Engineer: The target is a Fido domain-containing protein from Isoptericola: MTAAVEYLRLTEVFAIIEYHRWEVRDVGLLDQTVQRPQAVVFGTELYPHLHAKAAALMDSFNRLHPLQDGNKRLSWLAVVIFYRKNGVRLVANVDDAEAFVMGVASDHRPLEDMASWFADHADPKV

The starting nanobody, numbered sequentially like the target, is: QVKLQESGGGLVQPGGSLRLSCASSVPISRFEAMGWYRQAPGKQRELVAGITNVGRAEYADSVKGRFTISRDDAKNTVFLQMNSLTTEDTAVYYCNAFELIRGRVHKYWGQGTQVTVSS

Backbone model:
Amino acid sequence: MTAAVEYLRLTEVFAIIEYHRWEVRDVGLLDQTVQRPQAVVFGTELYPHLHAKAAALMDSFNRLHPLQDGNKRLSWLAVVIFYRKNGVRLVANVDDAEAFVMGVASDHRPLEDMASWFADHADPKV
Amino acid sequence: QVKLQESGGGLVQPGGSLRLSCASSVPISRFEAMGWYRQAPGKQRELVAGITNVGRAEYADSVKGRFTISRDDAKNTVFLQMNSLTTEDTAVYYCNAFELIRGRVHKYWGQGTQVTVSS
Repeated sequence: MTAAVEYLRLTEVFAIIEYHRWEVRDVGLLDQTVQRPQAVVFGTELYPHLHAKAAALMDSFNRLHPLQDGNKRLSWLAVVIFYRKNGVRLVANVDDAEAFVMGVASDHRPLEDMASWFADHADPKV
Repeated sequence: QVKLQESGGGLVQPGGSLRLSCASSVPISRFEAMGWYRQAPGKQRELVAGITNVGRAEYADSVKGRFTISRDDAKNTVFLQMNSLTTEDTAVYYCNAFELIRGRVHKYWGQGTQVTVSS
């Protein structure tokens, strides 16, 4: 059986937000952020590879700012959970992960560069 | 105050069907999302299905094609139609809802209803 990509769901994200006591700024943008990895235009997936989907997810949290605060931390948690749902573990020490997310938030990194970083840190490799 | 009441659980044979209902004491239009979770003995509670206030449904891979979540705003009720049941579906099923009040997430749970799939 071909393994279909398992996506993070809005109800799962609400549970994370509630646990961390973060405040939602814009629920429409939050839903957009969560749905972006599975976006389809004219019958074609915008983000066809697992790592491109993770990049789109993280990018959307950091660009759209659906929370009042905690967007960086949620973007990392969301990507970790997204990978875990798909049988993949991100392997990075805390300092490297922190530096990466900080760079994404401040430097507007291209999605391709983000996807490459995720690919380099994925276990198993996909 | 928000109360969620599940019903429709019970004993069913493998291959059978059940329909769970979750009635809300308040209009379900207040919730940004509602859903069903389940917990089997010795396992962690897991998301089964969710539905947003605009009607978009999402499913866990293990239930896709077999389960259907739906909402009826006039009845303040969310349903889970469960078809082609297997023993792996045996669990307590919990209704859940999320509401935003001034940006803060408020979470509500029902008490749960037992679903048992056994020969």

Analyst: All structures and binding effects here are computed estimates that experiments would have to confirm.

Engineer: The first step pairs Glu58Tyr in the binder's CDR2 with Phe98Val in CDR3. What happens?

Analyst: The pair is predicted to weaken binding greatly, leaving no reliable pose. In the starting design, Glu58 touches target Arg9 and hydrogen-bonds to Gln35, while Phe98 rests on Thr11, Phe14 and Ala15. Tyrosine adds bulk and valine removes it, and either could be responsible.

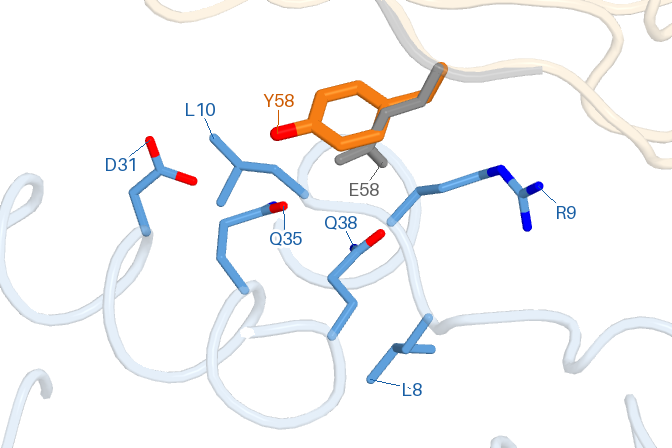
Glu58Tyr is overlaid on the earlier pose near Arg9 and Gln35, with the old side chain gray, the new one orange and target residues blue. The close-ups each come from a single predicted structure, whose polar contacts are dashed; only those that persist from model to model count as bonds in the text.

Engineer: What about Gly103Asn with Arg104Tyr, in CDR3?

Analyst: These are predicted to strengthen binding, and both carry forward. Asn103 keeps glycine's backbone hydrogen bond to target Val24 and adds contact with Glu23. Arg104 touches Glu23 but sits near the like-charged Arg21, whereas tyrosine lies against Arg21, Trp22 and Glu23. Broader packing and less repulsion may help, though neither mutation is isolated.

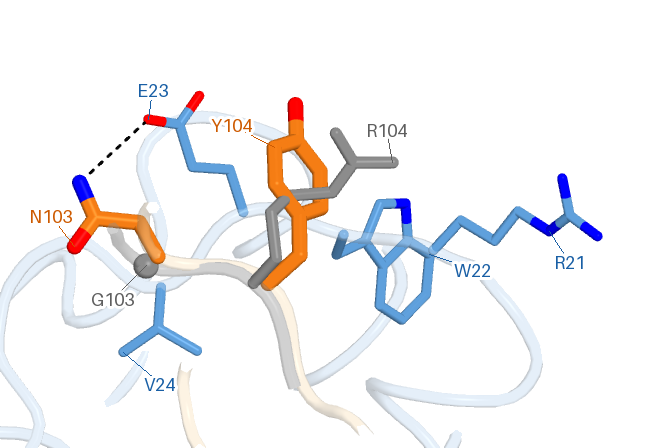
Gly103Asn and Arg104Tyr are shown with target Arg21, Trp22, Glu23 and Val24.

Engineer: And Asn103Leu on that design?

Analyst: Predicted binding weakens sharply, with no dependable pose. Leucine could in principle keep the backbone bond to target Val24. However, glycine and asparagine adopt unusual turn conformations more readily, so the loop's shape may be what suffers.

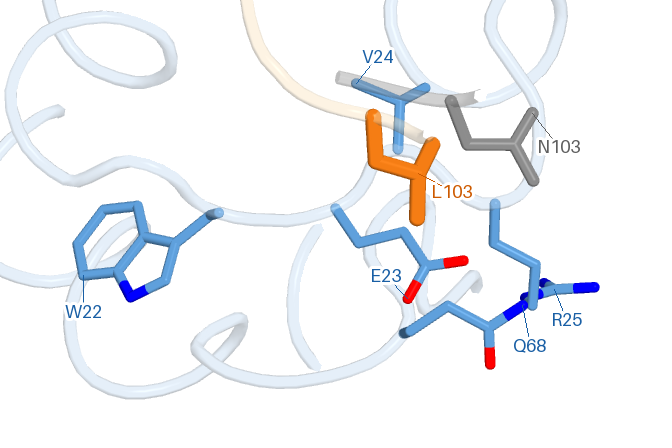
Asn103Leu is overlaid on the earlier pose near target Glu23 and Val24.

Engineer: How does Leu100Ile, also in CDR3, compare?

Analyst: It is predicted to weaken binding severely, and the complex becomes uncertain. Leu100 packs against target Val24. Isoleucine is just as hydrophobic but branches closer to the backbone, which suggests that shape matters here.

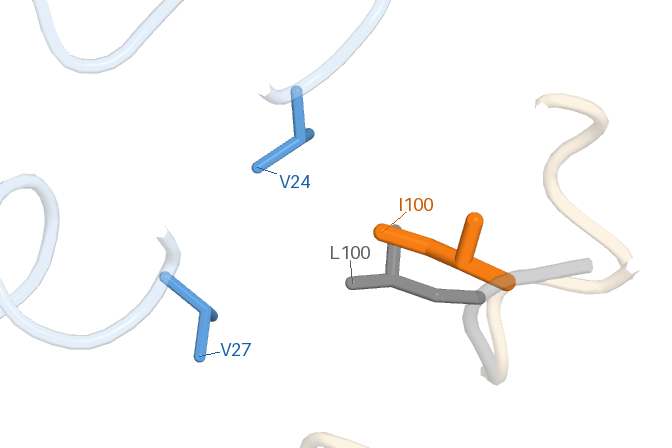
Leu100Ile is overlaid on the earlier pose beside target Val24 and Val27.

Engineer: Suppose the step is Phe98Thr with Leu100Val?

Analyst: The prediction is much weaker binding, without a trustworthy pose. Both replacements are smaller and branch near the backbone. They probably cover less of the target, at Thr11, Phe14 and Ala15 for position 98 and Val24 for position 100, but their effects can't be separated.

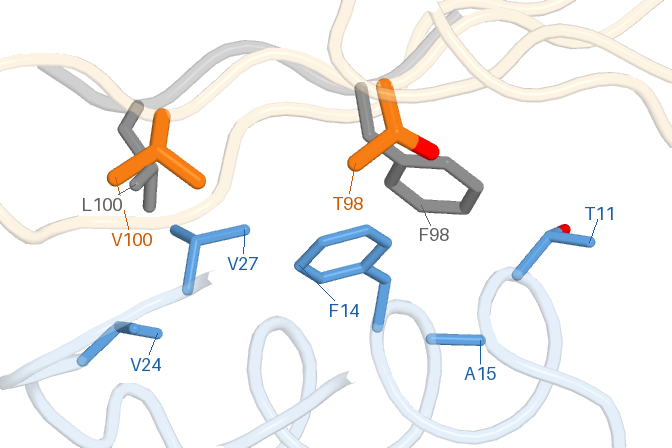
Phe98Thr and Leu100Val are shown with target Thr11, Phe14, Ala15, Val24 and Val27.

Engineer: What does Asn103Leu do alongside Val105Arg in CDR3?

Analyst: Together they are predicted to weaken binding greatly, and no convincing pose emerges. Val105 sits against target Phe14, Ile17 and Glu18, a partly hydrophobic patch that may not suit arginine. Since Asn103Leu alone has a similar outcome, this says little about position 105.

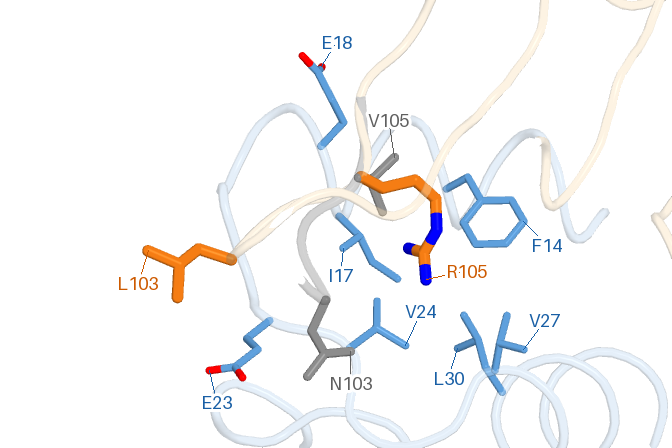
Asn103Leu and Val105Arg are overlaid on the earlier pose near target Phe14, Ile17, Glu18, Glu23 and Val24.

Engineer: Over in CDR1, what does Glu32Gln do?

Analyst: It is predicted to strengthen binding and joins the best design so far. Glutamate touches target Phe14 and Val27, while glutamine keeps only Phe14, so added contact isn't the explanation. A neutral amide may be easier than a charge to place against this hydrophobic surface.

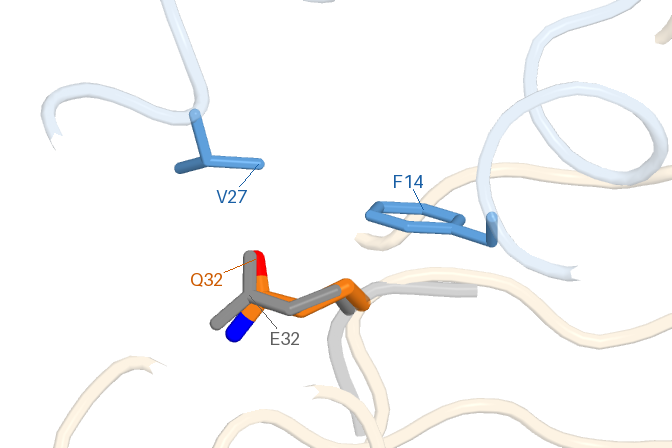
Glu32Gln is shown with target Phe14 and Val27.

Engineer: And Phe98Gly by itself?

Analyst: A large weakening of binding is predicted, with no settled pose. Glycine removes the ring that covers target Thr11, Phe14 and Ala15, and makes the backbone more flexible. This single mutation supports the idea that position 98 needs bulk.

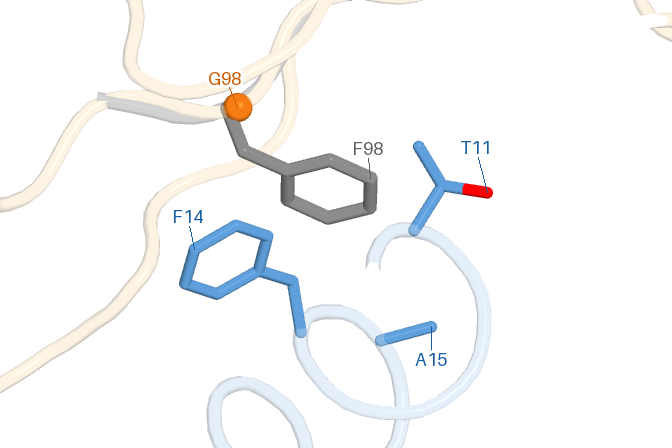
Phe98Gly is overlaid on the earlier pose near target Thr11, Phe14 and Ala15.

Engineer: How about Tyr59Glu in CDR2 with Tyr104Asp?

Analyst: They are predicted to weaken binding drastically, leaving the pose in doubt. Tyr59 bonds to target Arg9 through its backbone, which glutamate could also do. Aspartate gives up the ring lying along Arg21, Trp22 and Glu23 and puts a negative charge near Glu23. That is a plausible cause, though Tyr59Glu may contribute.

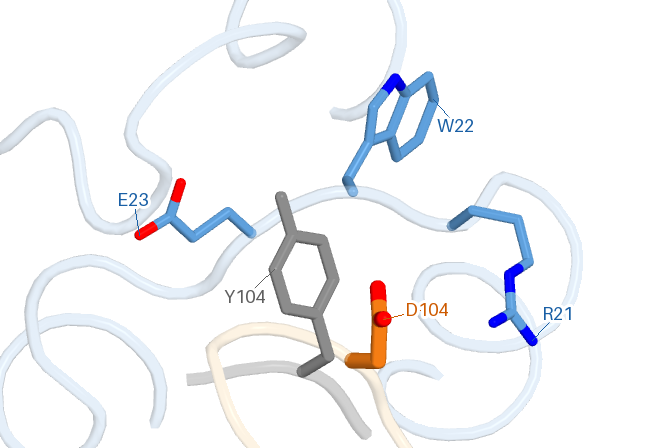
Tyr104Asp is overlaid on the earlier pose near target Arg21, Trp22 and Glu23.

Engineer: What comes of Ala33Leu in CDR1 with Tyr59Phe?

Analyst: Binding is predicted to strengthen, making this the best design so far. Alanine touches target Phe14, and leucine reaches Leu10 as well. Phe59 keeps the backbone bond to Arg9. Nearby, the binder's framework residues Tyr37 and Leu47 gain contact with target Thr11 as Phe98 loses it, and Glu58 meets Leu10. Fuller hydrophobic packing is a reasonable explanation, but neither mutation appears alone.

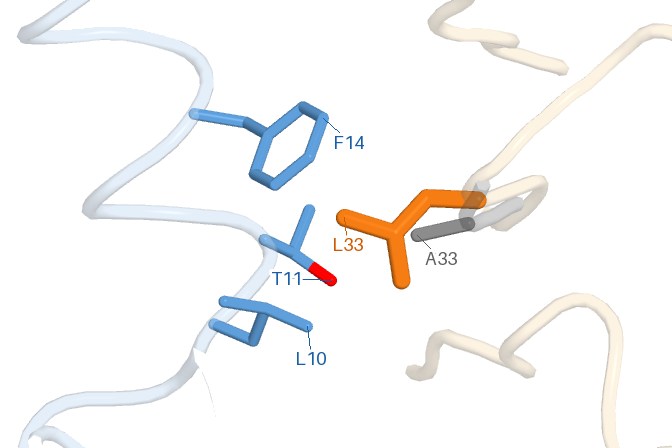
Ala33Leu is shown with target Leu10, Thr11 and Phe14.

Engineer: Then Phe59Leu?

Analyst: Predicted binding is essentially unchanged, so Phe59 stays. Leucine makes the same backbone hydrogen bond to target Arg9, which suggests the aromatic ring is dispensable.

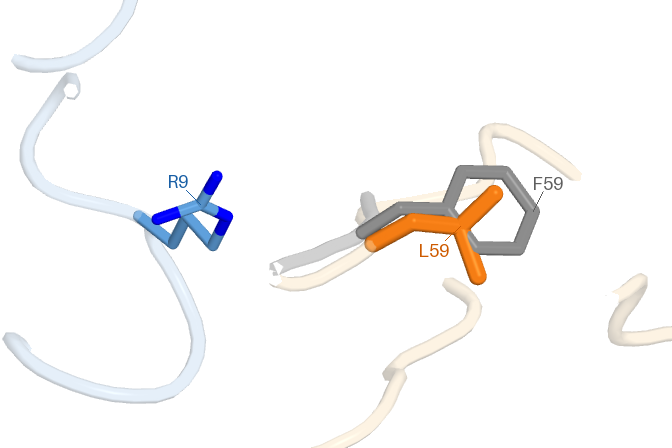
Phe59Leu is shown with target Arg9.

Engineer: And Leu33Arg?

Analyst: That is predicted to weaken binding substantially. Arginine keeps contact with target Phe14 and both touches and hydrogen-bonds to Thr11, but loses Leu10. The new bond probably can't repay the lost packing and the cost of placing a charge beside hydrophobic residues.

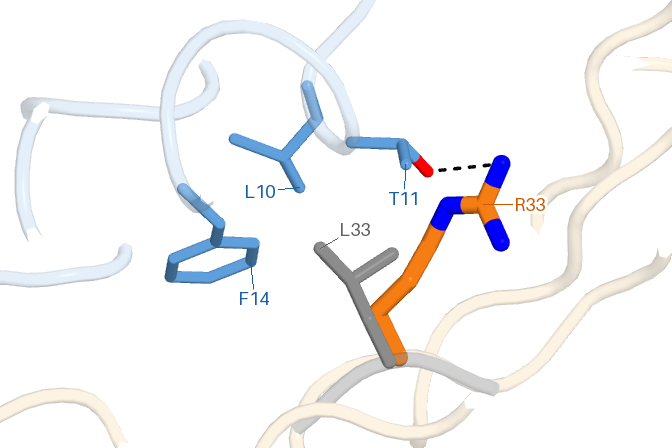
Leu33Arg is shown with target Leu10, Thr11 and Phe14.

Engineer: What if Arg56Ser in CDR2 comes with Tyr104Arg?

Analyst: Much weaker binding is predicted. Arg56 forms a salt bridge with target Asp31 and touches Gln35, while serine makes no lasting contact. Arg104 trades tyrosine's hydrogen bond to Glu23 for a salt bridge and bonds to Arg21's backbone, but no longer packs against Arg21 or Trp22. Binder Leu47 also loses target Glu12, and Asn103 loses Glu23. Either mutation could drive the drop.

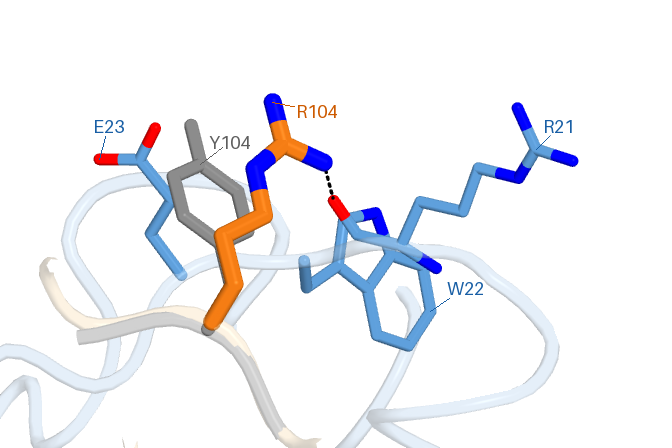
Tyr104Arg is shown with target Arg21, Trp22 and Glu23.

Engineer: How do Val105Lys and Lys107Tyr fare in CDR3?

Analyst: This step is predicted to weaken binding greatly, with no credible pose. Tyrosine can't reproduce Lys107's salt bridge to target Glu18. Lysine at 105 might reach Glu18 instead, but it brings charge to where valine meets Phe14 and Ile17. Both mutations may be costly.

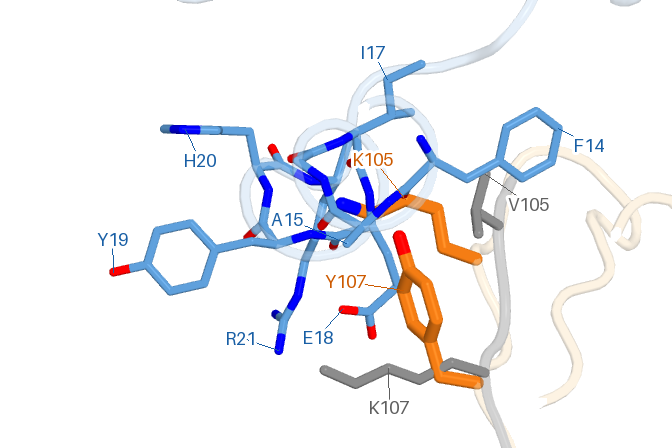
Val105Lys and Lys107Tyr are overlaid on the earlier pose near target Phe14, Ile17 and Glu18.

Engineer: And Gly50His in CDR2 with Leu100Gln?

Analyst: The pair is predicted to weaken binding by a wide margin. Histidine presses against target Thr11, which glycine only grazes. Gln100 hydrogen-bonds to Val24's backbone but gives up leucine's packing, which in the best design so far covers Val24 and Val27.

Elsewhere, binder Gln32 reaches Val27, Tyr37 bonds to Thr11 and Glu58 bonds to Gln35. However, Glu58 loses its packing and hydrogen bond with Leu10, and Leu47 loses Glu12. Crowding at 50 or lost hydrophobic contact at 100 may outweigh the gains.

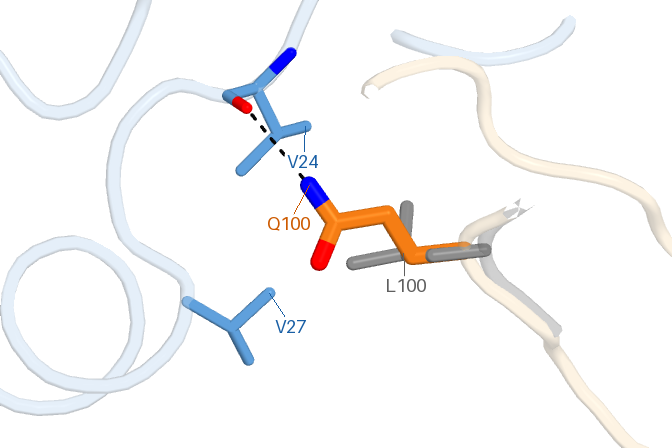
Leu100Gln is shown with target Val24 and Val27.

Engineer: Which design is best overall?

Analyst: The one carrying Glu32Gln, Ala33Leu, Tyr59Phe, Gly103Asn and Arg104Tyr. It is predicted to bind far more strongly than the start, with a confidently modelled interface.

Its sequence is: QVKLQESGGGLVQPGGSLRLSCASSVPISRFQLMGWYRQAPGKQRELVAGITNVGRAEFADSVKGRFTISRDDAKNTVFLQMNSLTTEDTAVYYCNAFELIRNYVHKYWGQGTQVTVSS

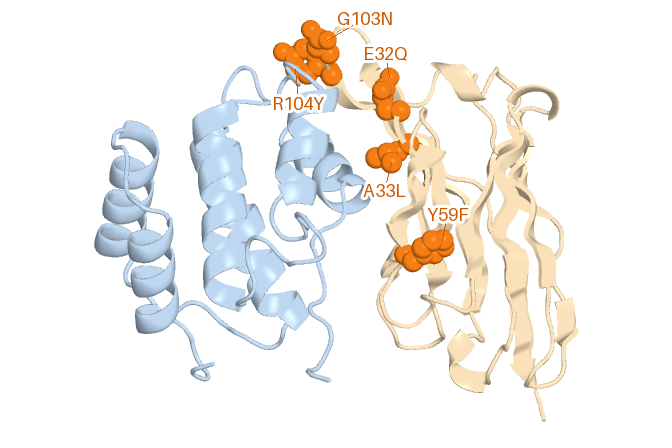
The final complex shows the target in pale blue and the binder in pale orange, with side chains that differ from the start as orange spheres.

Engineer: So what does this target want from a binder?

Analyst: The predictions favor hydrophobic cover around target Phe14, from binder Leu33, Phe98 and Val105, with neutral Gln32 alongside and Leu100 against Val24 and Val27. Along the target's loop from Arg21 to Val24, they favor Asn103 paired with aromatic Tyr104.

The best design also keeps salt bridges from binder Arg56 to Asp31 and Lys107 to Glu18, plus Glu58's hydrogen bonds to Leu10 and Thr11, although those positions change only in pairs. Position 59 binds through its backbone and accepts phenylalanine or leucine.

The clearest things to avoid are arginine at 33, loss of the side chain at 98, isoleucine at 100 and leucine at 103. Paired mutations also suggest caution with bulk at 50 and charge at 104 or 105. In these models, new hydrogen bonds don't make up for lost packing.